# Designing a minibinder against heat shock protein 15

Target, heat shock protein 15 from Cardiobacteriaceae: MSDHDSVRLDQWLWAARFYKTRALAKAAIENGQVLVNDQRAKPARTLKPGDRLHIDKHGAQIYDLIVEKSEAKRVAAPVAQTYYQETADSIARRSELQAQQRAARELVQYPERRPDKRDRRQIRAFRHGGE

Starting binder: SEEEGEETEEEAIRSLLFFAQMGKIAFTSVFVDLEDADEEEADEDFDPEEAMERYGQSILDQIREHGRKRGLSSEFIEEIAEDVRKYLMKLLSQ

Structure prediction before any mutation:
């Protein structure tokens, strides 16, 4: 097997931008969020073109896709999308979930966004009386 | 029941279950918002306890109010609220 085309599952998930860090990708795999060819896998599982992935991010974003490029380089989102082919059913399901989320937020009152990180730091400093 | 226009217990139960399901879906917006804010400050300050206190508790309170307004028993309402709470905690632990 040629090592030039092999990539670890955890590295590929990070490179394709499904997780913001490789550590998060590893944790997600270990928590059962990711299936390769319908089976749980180890983070070190080697991916190849043609492998099928099922990625369930907290029930909020669910992807079914076929690996097209076993790349290890993390790239911008439009380029990362060339690393795989999402199935038509998966694209439709995600669109429906997004529509359901919008509808749910209109029915169930969703609290206002928390203050930005910078705002929280400024609030804490003010409350300490400038210590 | 022979009283038309008055909600049956079955209709009230279905309404609460639907509302509870919508609460679960609304809560998932926390994770969608995090994905939309990638590469900035999005993931370094996520706090599951804050998310439960700010968003989760509000949803549970709304479920309780919804069930109470429809005349459902407190025992049943709390059963549904607890089921939702467990679901939200599971999402936050993944």
């Amino acid at each position: 097997m040629s090592d030039h085309d092999s990539v670890r599952l955890d590295q590929w998930l990070w490179a394709a931008r499904f997780y913001k860090t490789r550590a998060l990708a590893k944790a997600a795999i270990e928590n059962g969020q990711v299936l390769v060819n319908d089976q749980r896998a180890k983070p070190a599982r080697t991916l190849k073109p043609g492998d099928r992935l099922h990625i369930d991010k907290h029930g909020a974003q669910i992807y079914d896709l076929i690996v097209e490029k076993s790349e290890a380089k993390r790239v911008a989102a439009p380029v990362a999308q060339t690393y795989y082919q999402e199935t038509a059913d998966s694209i439709a399901r995600r669109s429906e979930l997004q529509a359901q989320q919008r509808a749910a937020r209109e029915l169930v009152q969703y609290p206002e966004r928390r203050p930005d990180k910078r705002d929280r730091r400024q609030i804490r400093a003010f409350r300490h009386g400038g210590e | 029941s022979e009283e038309e226009g008055e909600e049956t217990e079955e209709e009230a139960i279905r309404s609460l279950l639907f509302f509870a399901q919508m609460g679960k879906i609304a809560f998932t917006s926390v994770f969608v918002d995090l994905e939309d804010a990638d590469e900035e400050e999005a993931d370094e300050d996520f706090d599951p306890e804050e998310a439960m206190e700010r968003y989760g508790q509000s949803i549970l309170d709304q479920i309780r109010e919804h069930g109470r307004k429809r005349g459902l028993s407190s025992e049943f309402i709390e059963e549904i609220a607890e089921d939702v709470r467990k679901y939200l905690m599971k999402l936050l632990s993944q």

All structures and changes in binding described here were predicted, not measured.

## Helix 1 and the loop

The M22Q+A37E mutant was predicted to bind much more weakly than the starting design. In binder helix 1, M22 had packed against target A104 and L107, while loop residue A37 only grazed target K20. The mutant had no reliable pose. A polar amide probably suited that nonpolar patch poorly, although A37E may have contributed.

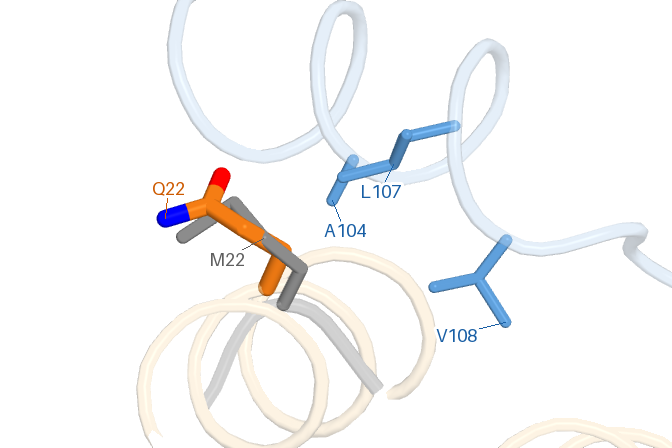
M22Q on the earlier pose near target A104, L107 and V108, with the old side chain gray, the new one orange and target residues blue. Dashes in these pictures mark polar contacts in a single prediction; some don't hold up in repeat predictions, and the text doesn't count them.

M22D+E41D was also a far poorer predicted binder, again without a dependable pose. It put a short, charged side chain where methionine had covered target A104 and L107, and shortened a loop residue that had rested on target K117. Both M22 mutants suggested a need for a hydrophobic residue there, though neither isolated it.

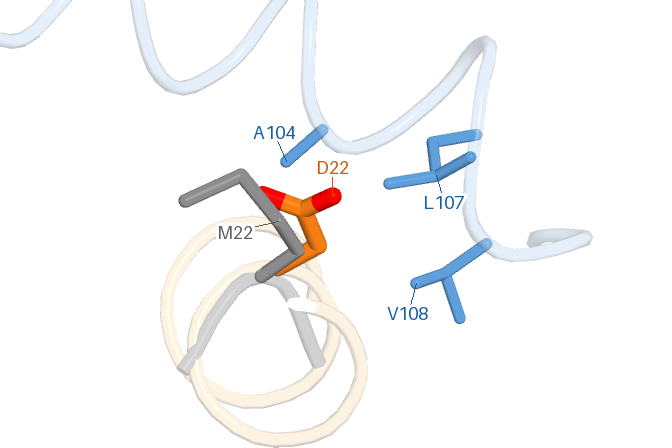
M22D on the earlier pose, beside target A104, L107 and V108.

With D45V+S93L, predicted binding was stronger, and this mutant became the running best. Loop position 45 had no stable target contact before or after, and position 93 in helix 3 still only brushed target N31. The pose shifted, and binder Q94 gained a backbone hydrogen bond with target Q33. The mutated residues' own contacts did not explain the gain.

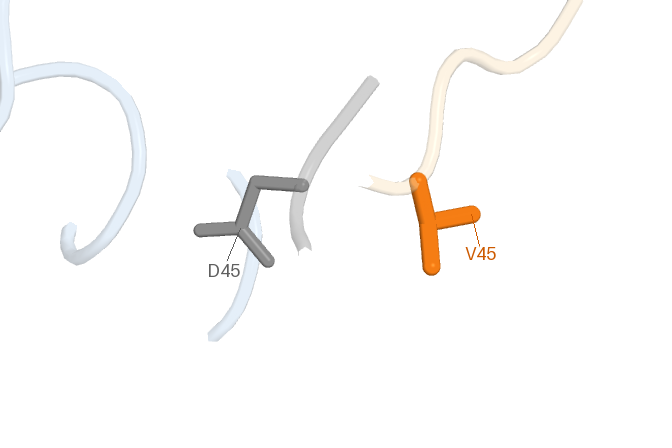
D45V, with the old binder laid onto the new pose and no target residue close enough to draw.

A26P+F31W was predicted to bind far more weakly than the running best, and no pose could be trusted. In helix 1, A26 had sat against target A104 and F31 against target H58. Proline lacks the backbone NH that a helix needs, and tryptophan is bulkier than phenylalanine, so either could have disturbed the fit.

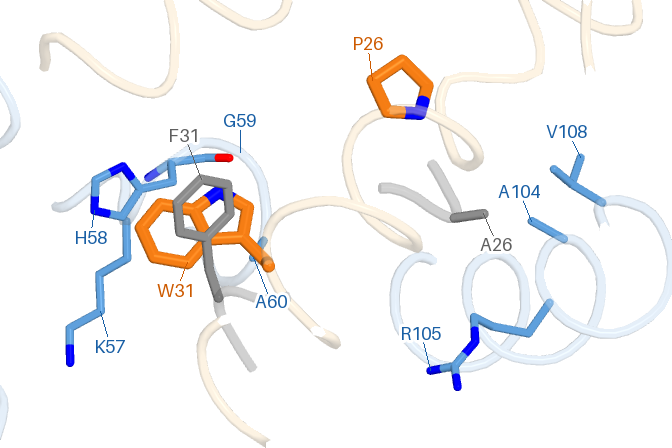
A26P+F31W on the earlier pose, with target K57, H58, A60, A104, R105 and V108.

## Helices 1 and 2 along target residues 107–115

Predicted binding was much weaker for L34A+Y55E. Binder Y55, in helix 2, had packed on target E112; the glutamate lay against target Y110 in a shifted pose. A34 came just within reach of target K20, and binder F18 lost its packing on target L107. Replacing an aromatic ring with an acid near another acid may have helped displace the binder.

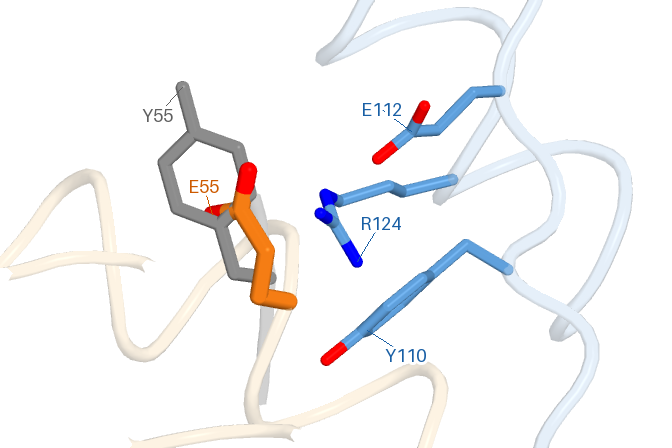
Y55E with target Y110, E112 and R124, the old binder laid onto the new pose.

F19I+R54F made a poorer predicted binder. The helix 1 ring of F19 had covered target L107 and V108, whereas isoleucine scarcely reached V108. In helix 2, F54 packed on target P115, where arginine had only skimmed target P111 and E112. The pose moved and added contacts, including a salt bridge from binder E50 to target R124, but these apparently did not offset the lost hydrophobic packing.

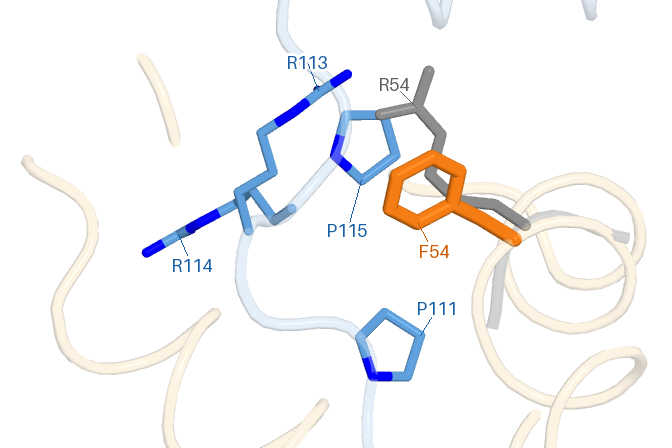
R54F near target P111, R113, R114 and P115, the old binder laid onto the new pose.

For L34F+D36H+Q62K+L91M, predicted binding was far weaker. In a shifted pose, binder F34 found target I123 and R124, while H36 lost the aspartate's faint contact with target K20. K62 kept the glutamine's hydrogen bond to the backbone of target Q109 but not its packing. In helix 3, M91 lost the leucine's packing and backbone hydrogen bond with target H58, and binder Q94 released target Q33. Detachment of this end of helix 3 plausibly contributed.

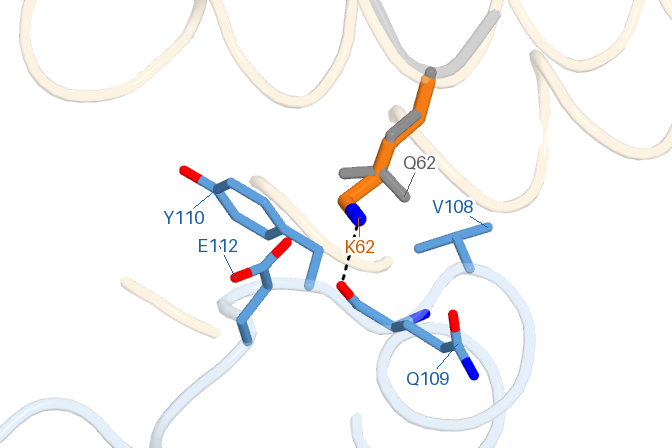
Q62K with target V108, Q109, Y110 and E112, the old binder laid onto the new pose.

F19L+V32Q+D38S+E44Y was predicted to bind more weakly. Like isoleucine, leucine at binder position 19 gave up target L107 and hardly met V108, suggesting that the ring's reach mattered. Position 32 stayed marginal, and loop positions 38 and 44 stayed off the target. As the pose changed, binder F31 left target H58 and binder S58 left target P111.

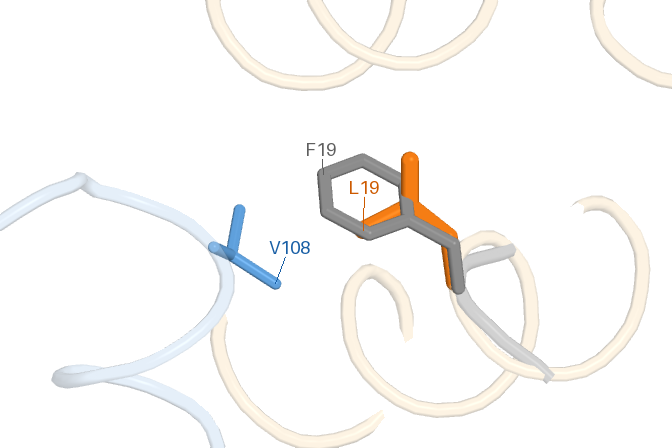
F19L beside target V108, the old binder laid onto the new pose.

The helix 1 mutant I25L+F27Y was a much poorer predicted binder. I25 had spanned target Q100, Q101 and A104, but leucine retained only Q101. Y27 made contacts that phenylalanine had not, packing on target Y110 and P111 and hydrogen bonding to the backbone of target Q109. However, the binder shifted, losing the hydrogen bond from its T28 to target Q101 and the packing of its F31 on target H58. The new contacts seemed to come at the expense of existing ones.

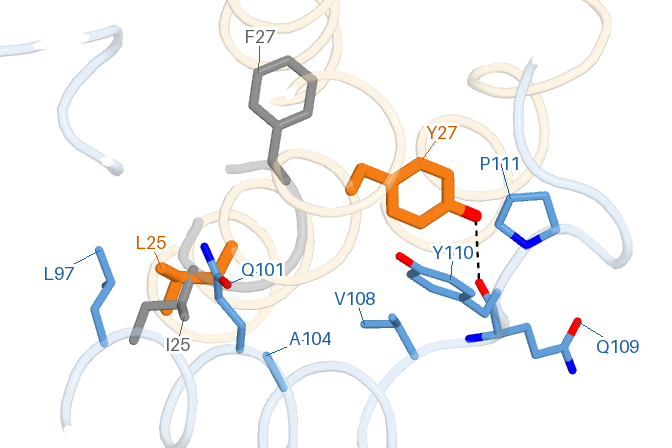
I25L+F27Y with target Q101, A104, Q109, Y110 and P111.

D33E+A42E+E49K+A51Y was predicted to bind much more tightly and became the running best, retaining D45V+S93L. In helix 2, A51 had made no lasting contact, whereas Y51 packed along target P111, E112 and R113 and hydrogen bonded to the P111 backbone. In helix 1, E33 formed a salt bridge with target R105, which the shorter aspartate had only grazed in the previous running best. Binder positions 42 and 49 remained clear of the target.

The pose also shifted, bringing binder A26 and S29 onto target R105, while binder T28 traded target A60 and Q101 for H58. The tyrosine and the longer acid were the likeliest contributors, but neither mutation was tested alone.

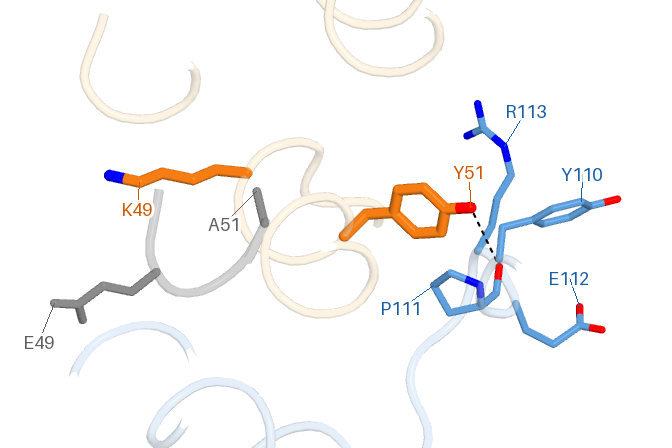
A51Y+E49K with target Y110, P111, E112 and R113, the old binder laid onto the new pose.

## Helices 2 and 3 around target F126

Against this new running best, E50L+E53D+L60V+L91I showed much weaker predicted binding. Binder E53 had packed on target I123 and F126 and formed a salt bridge with target R127, and binder L60 had also packed on F126. The shorter D53 and V60 lost all of these, probably for lack of reach. Binder L50 gained packing on target I123 and I91 stayed on target H58, but the pose moved and binder Y51 lost its hydrogen bond to target P111.

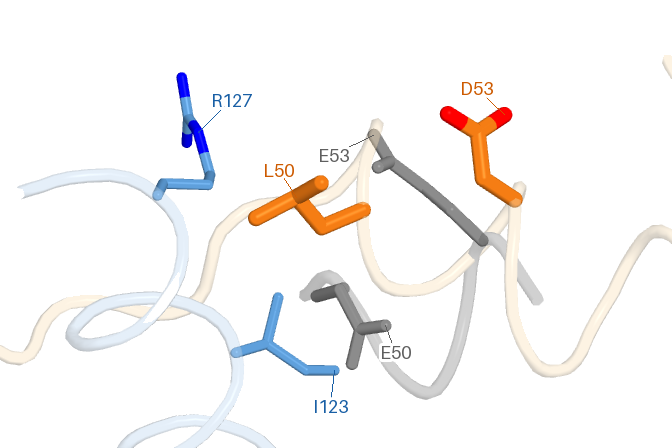
E50L+E53D near target I123 and R127, the old binder laid onto the new pose.

Q62K+M89E was a poorer predicted binder. This time K62 lost the hydrogen bond to the backbone of target Q109 and barely reached that residue. In helix 3, M89 had lain against target F126, but glutamate made no stable contact, as might be expected of a charge facing an aromatic ring. The shifted pose also separated binder F46 from target R113.

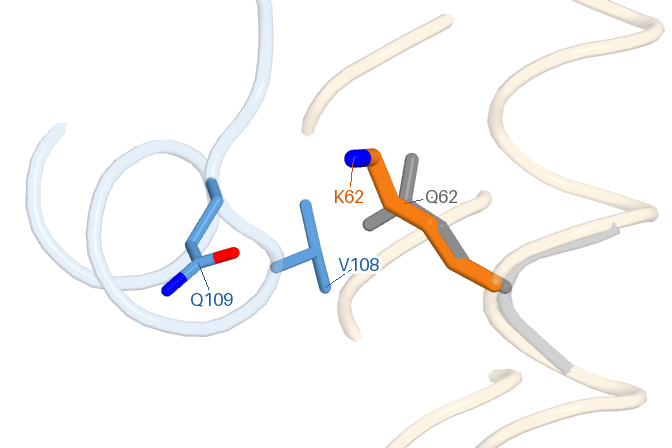
Q62K beside target V108 and Q109, the old binder laid onto the new pose.

Predicted binding was also weaker with E39D+R54K+L60Y+L92F. In the running best, binder R54 packed on target P111 and P115, hydrogen bonded to the backbone of target E112 and R113, and formed a salt bridge with target D119. Lysine kept none of this in the shifted pose, suggesting that charge alone could not replace arginine's broad hydrogen-bonding group. Binder Y60 and F92 both lost the leucines' contact with target F126, while position 39 remained peripheral.

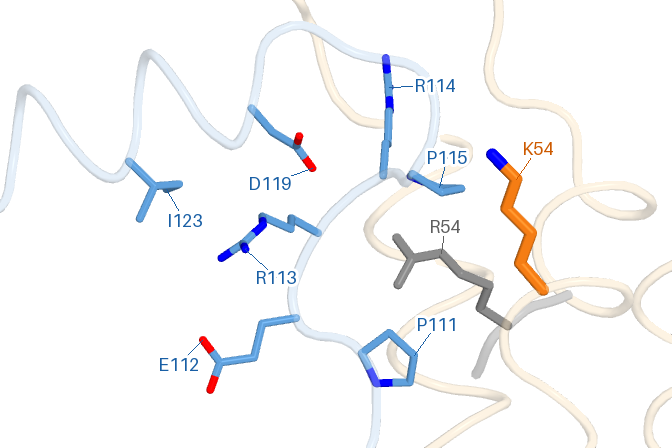
R54K with target P111, E112, R113, P115 and D119.

## Binder contacts with target K57 and residues 107–123

F19R+D36I+E50L+Y51L was predicted to bind far more weakly and yielded no credible pose. It placed a charge where binder F19 had covered target L107 and V108, removed the acid of the salt bridge from binder D36 to target K57, and took away the ring and hydroxyl of binder Y51. Binder E50 had been only marginally in contact. With so much changed, no single cause could be identified.

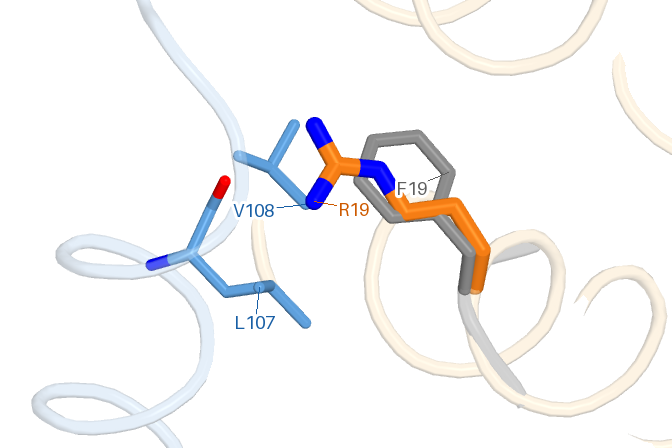
F19R on the earlier pose, beside target L107 and V108.

I25M+F31M+Y51F+R54Q gave weaker predicted binding. The helix 1 methionines preserved the old packing, and M25 added target Q100. In helix 2, however, F51 lacked the hydroxyl, lost the hydrogen bond to target P111 and packed on target Y110 instead. Binder Q54 only skimmed P111, giving up the arginine's hydrogen bonds and its salt bridge with target D119. These helix 2 losses were the more likely cause.

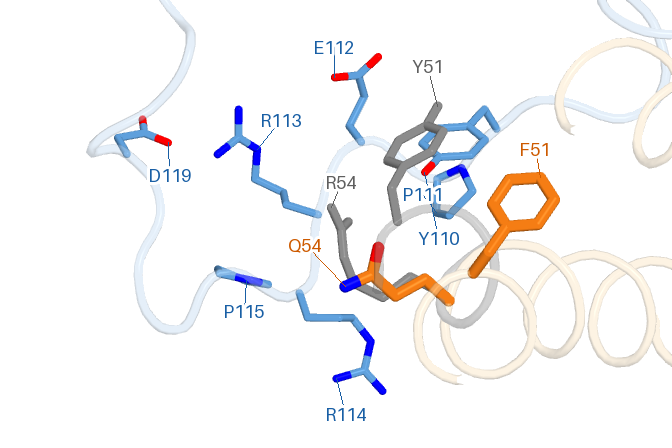
R54Q+Y51F with target Y110, P111, E112, R113 and D119.

D36K+E50V was a much poorer predicted binder. Binder D36 had paired with target K57, whereas lysine, presumably repelled by the like charge, only brushed target Q61 and Y63. Binder V50 packed on target I123, which glutamate had scarcely touched, but the salt bridge from binder E44 to target R114 disappeared. Either mutation could have contributed.

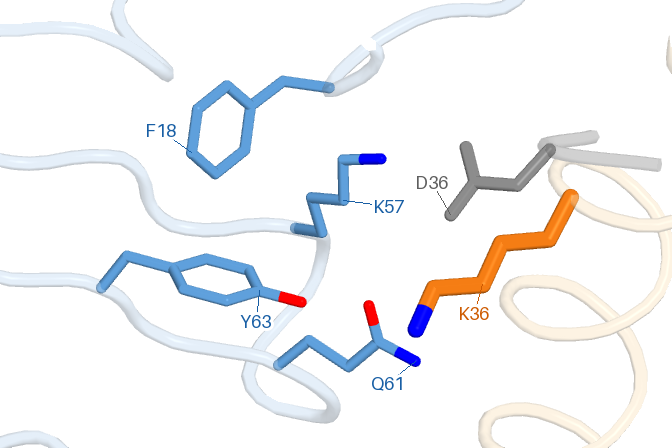
D36K with target F18, K57, Q61 and Y63.

## The resulting design and its interface

The best design overall combined D45V+S93L with D33E+A42E+E49K+A51Y. It was predicted to bind much more tightly than the start, with a confidently modelled interface.

Its sequence: SEEEGEETEEEAIRSLLFFAQMGKIAFTSVFVELEDADEEEEDEVFDPKEYMERYGQSILDQIREHGRKRGLSSEFIEEIAEDVRKYLMKLLLQ

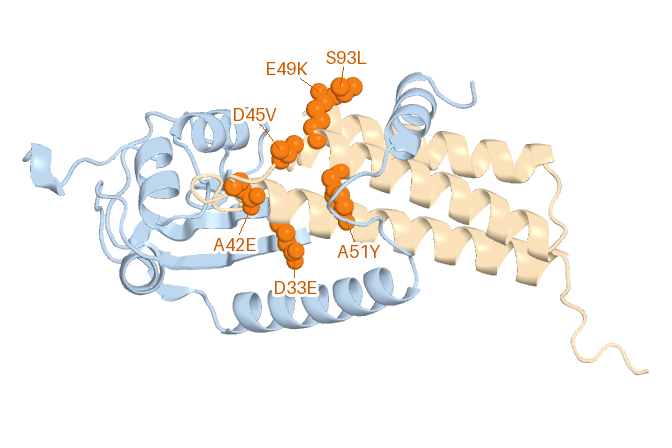
The whole final complex, with the target pale blue, the binder pale orange and side chains that differ from the start as orange spheres.

Every mutant combined several mutations, so preferences at single positions are inferences. On helix 1, the predictions favored hydrophobic coverage of target A104, L107 and V108 by binder F18, F19, M22, I25 and A26, particularly a ring at 19 and a nonpolar side chain at 22. Binder F31 and L91 supplied packing on target H58. Acids at binder 33, 36 and 44 complemented target R105, K57 and R114.

Along the target loop from Q109 to P115, the predictions favored side chains that both pack and hydrogen bond to backbone: binder Y51, Q62 and R54, which also paired with target D119. Binder Y55 added aromatic packing. Target F126 was best served by the aliphatic L60, L88, M89 and L92 of the binder, with binder E53 long enough to reach target R127.

The predictions argued against polar or charged residues on the hydrophobic patches, proline within helix 1, a positive charge facing target K57, and shorter side chains at binder 53 and 60. Even conservative swaps at binder 51 and 54 lost key contacts, and new hydrophobic contacts from binder 34 or 50 never accompanied stronger predicted binding.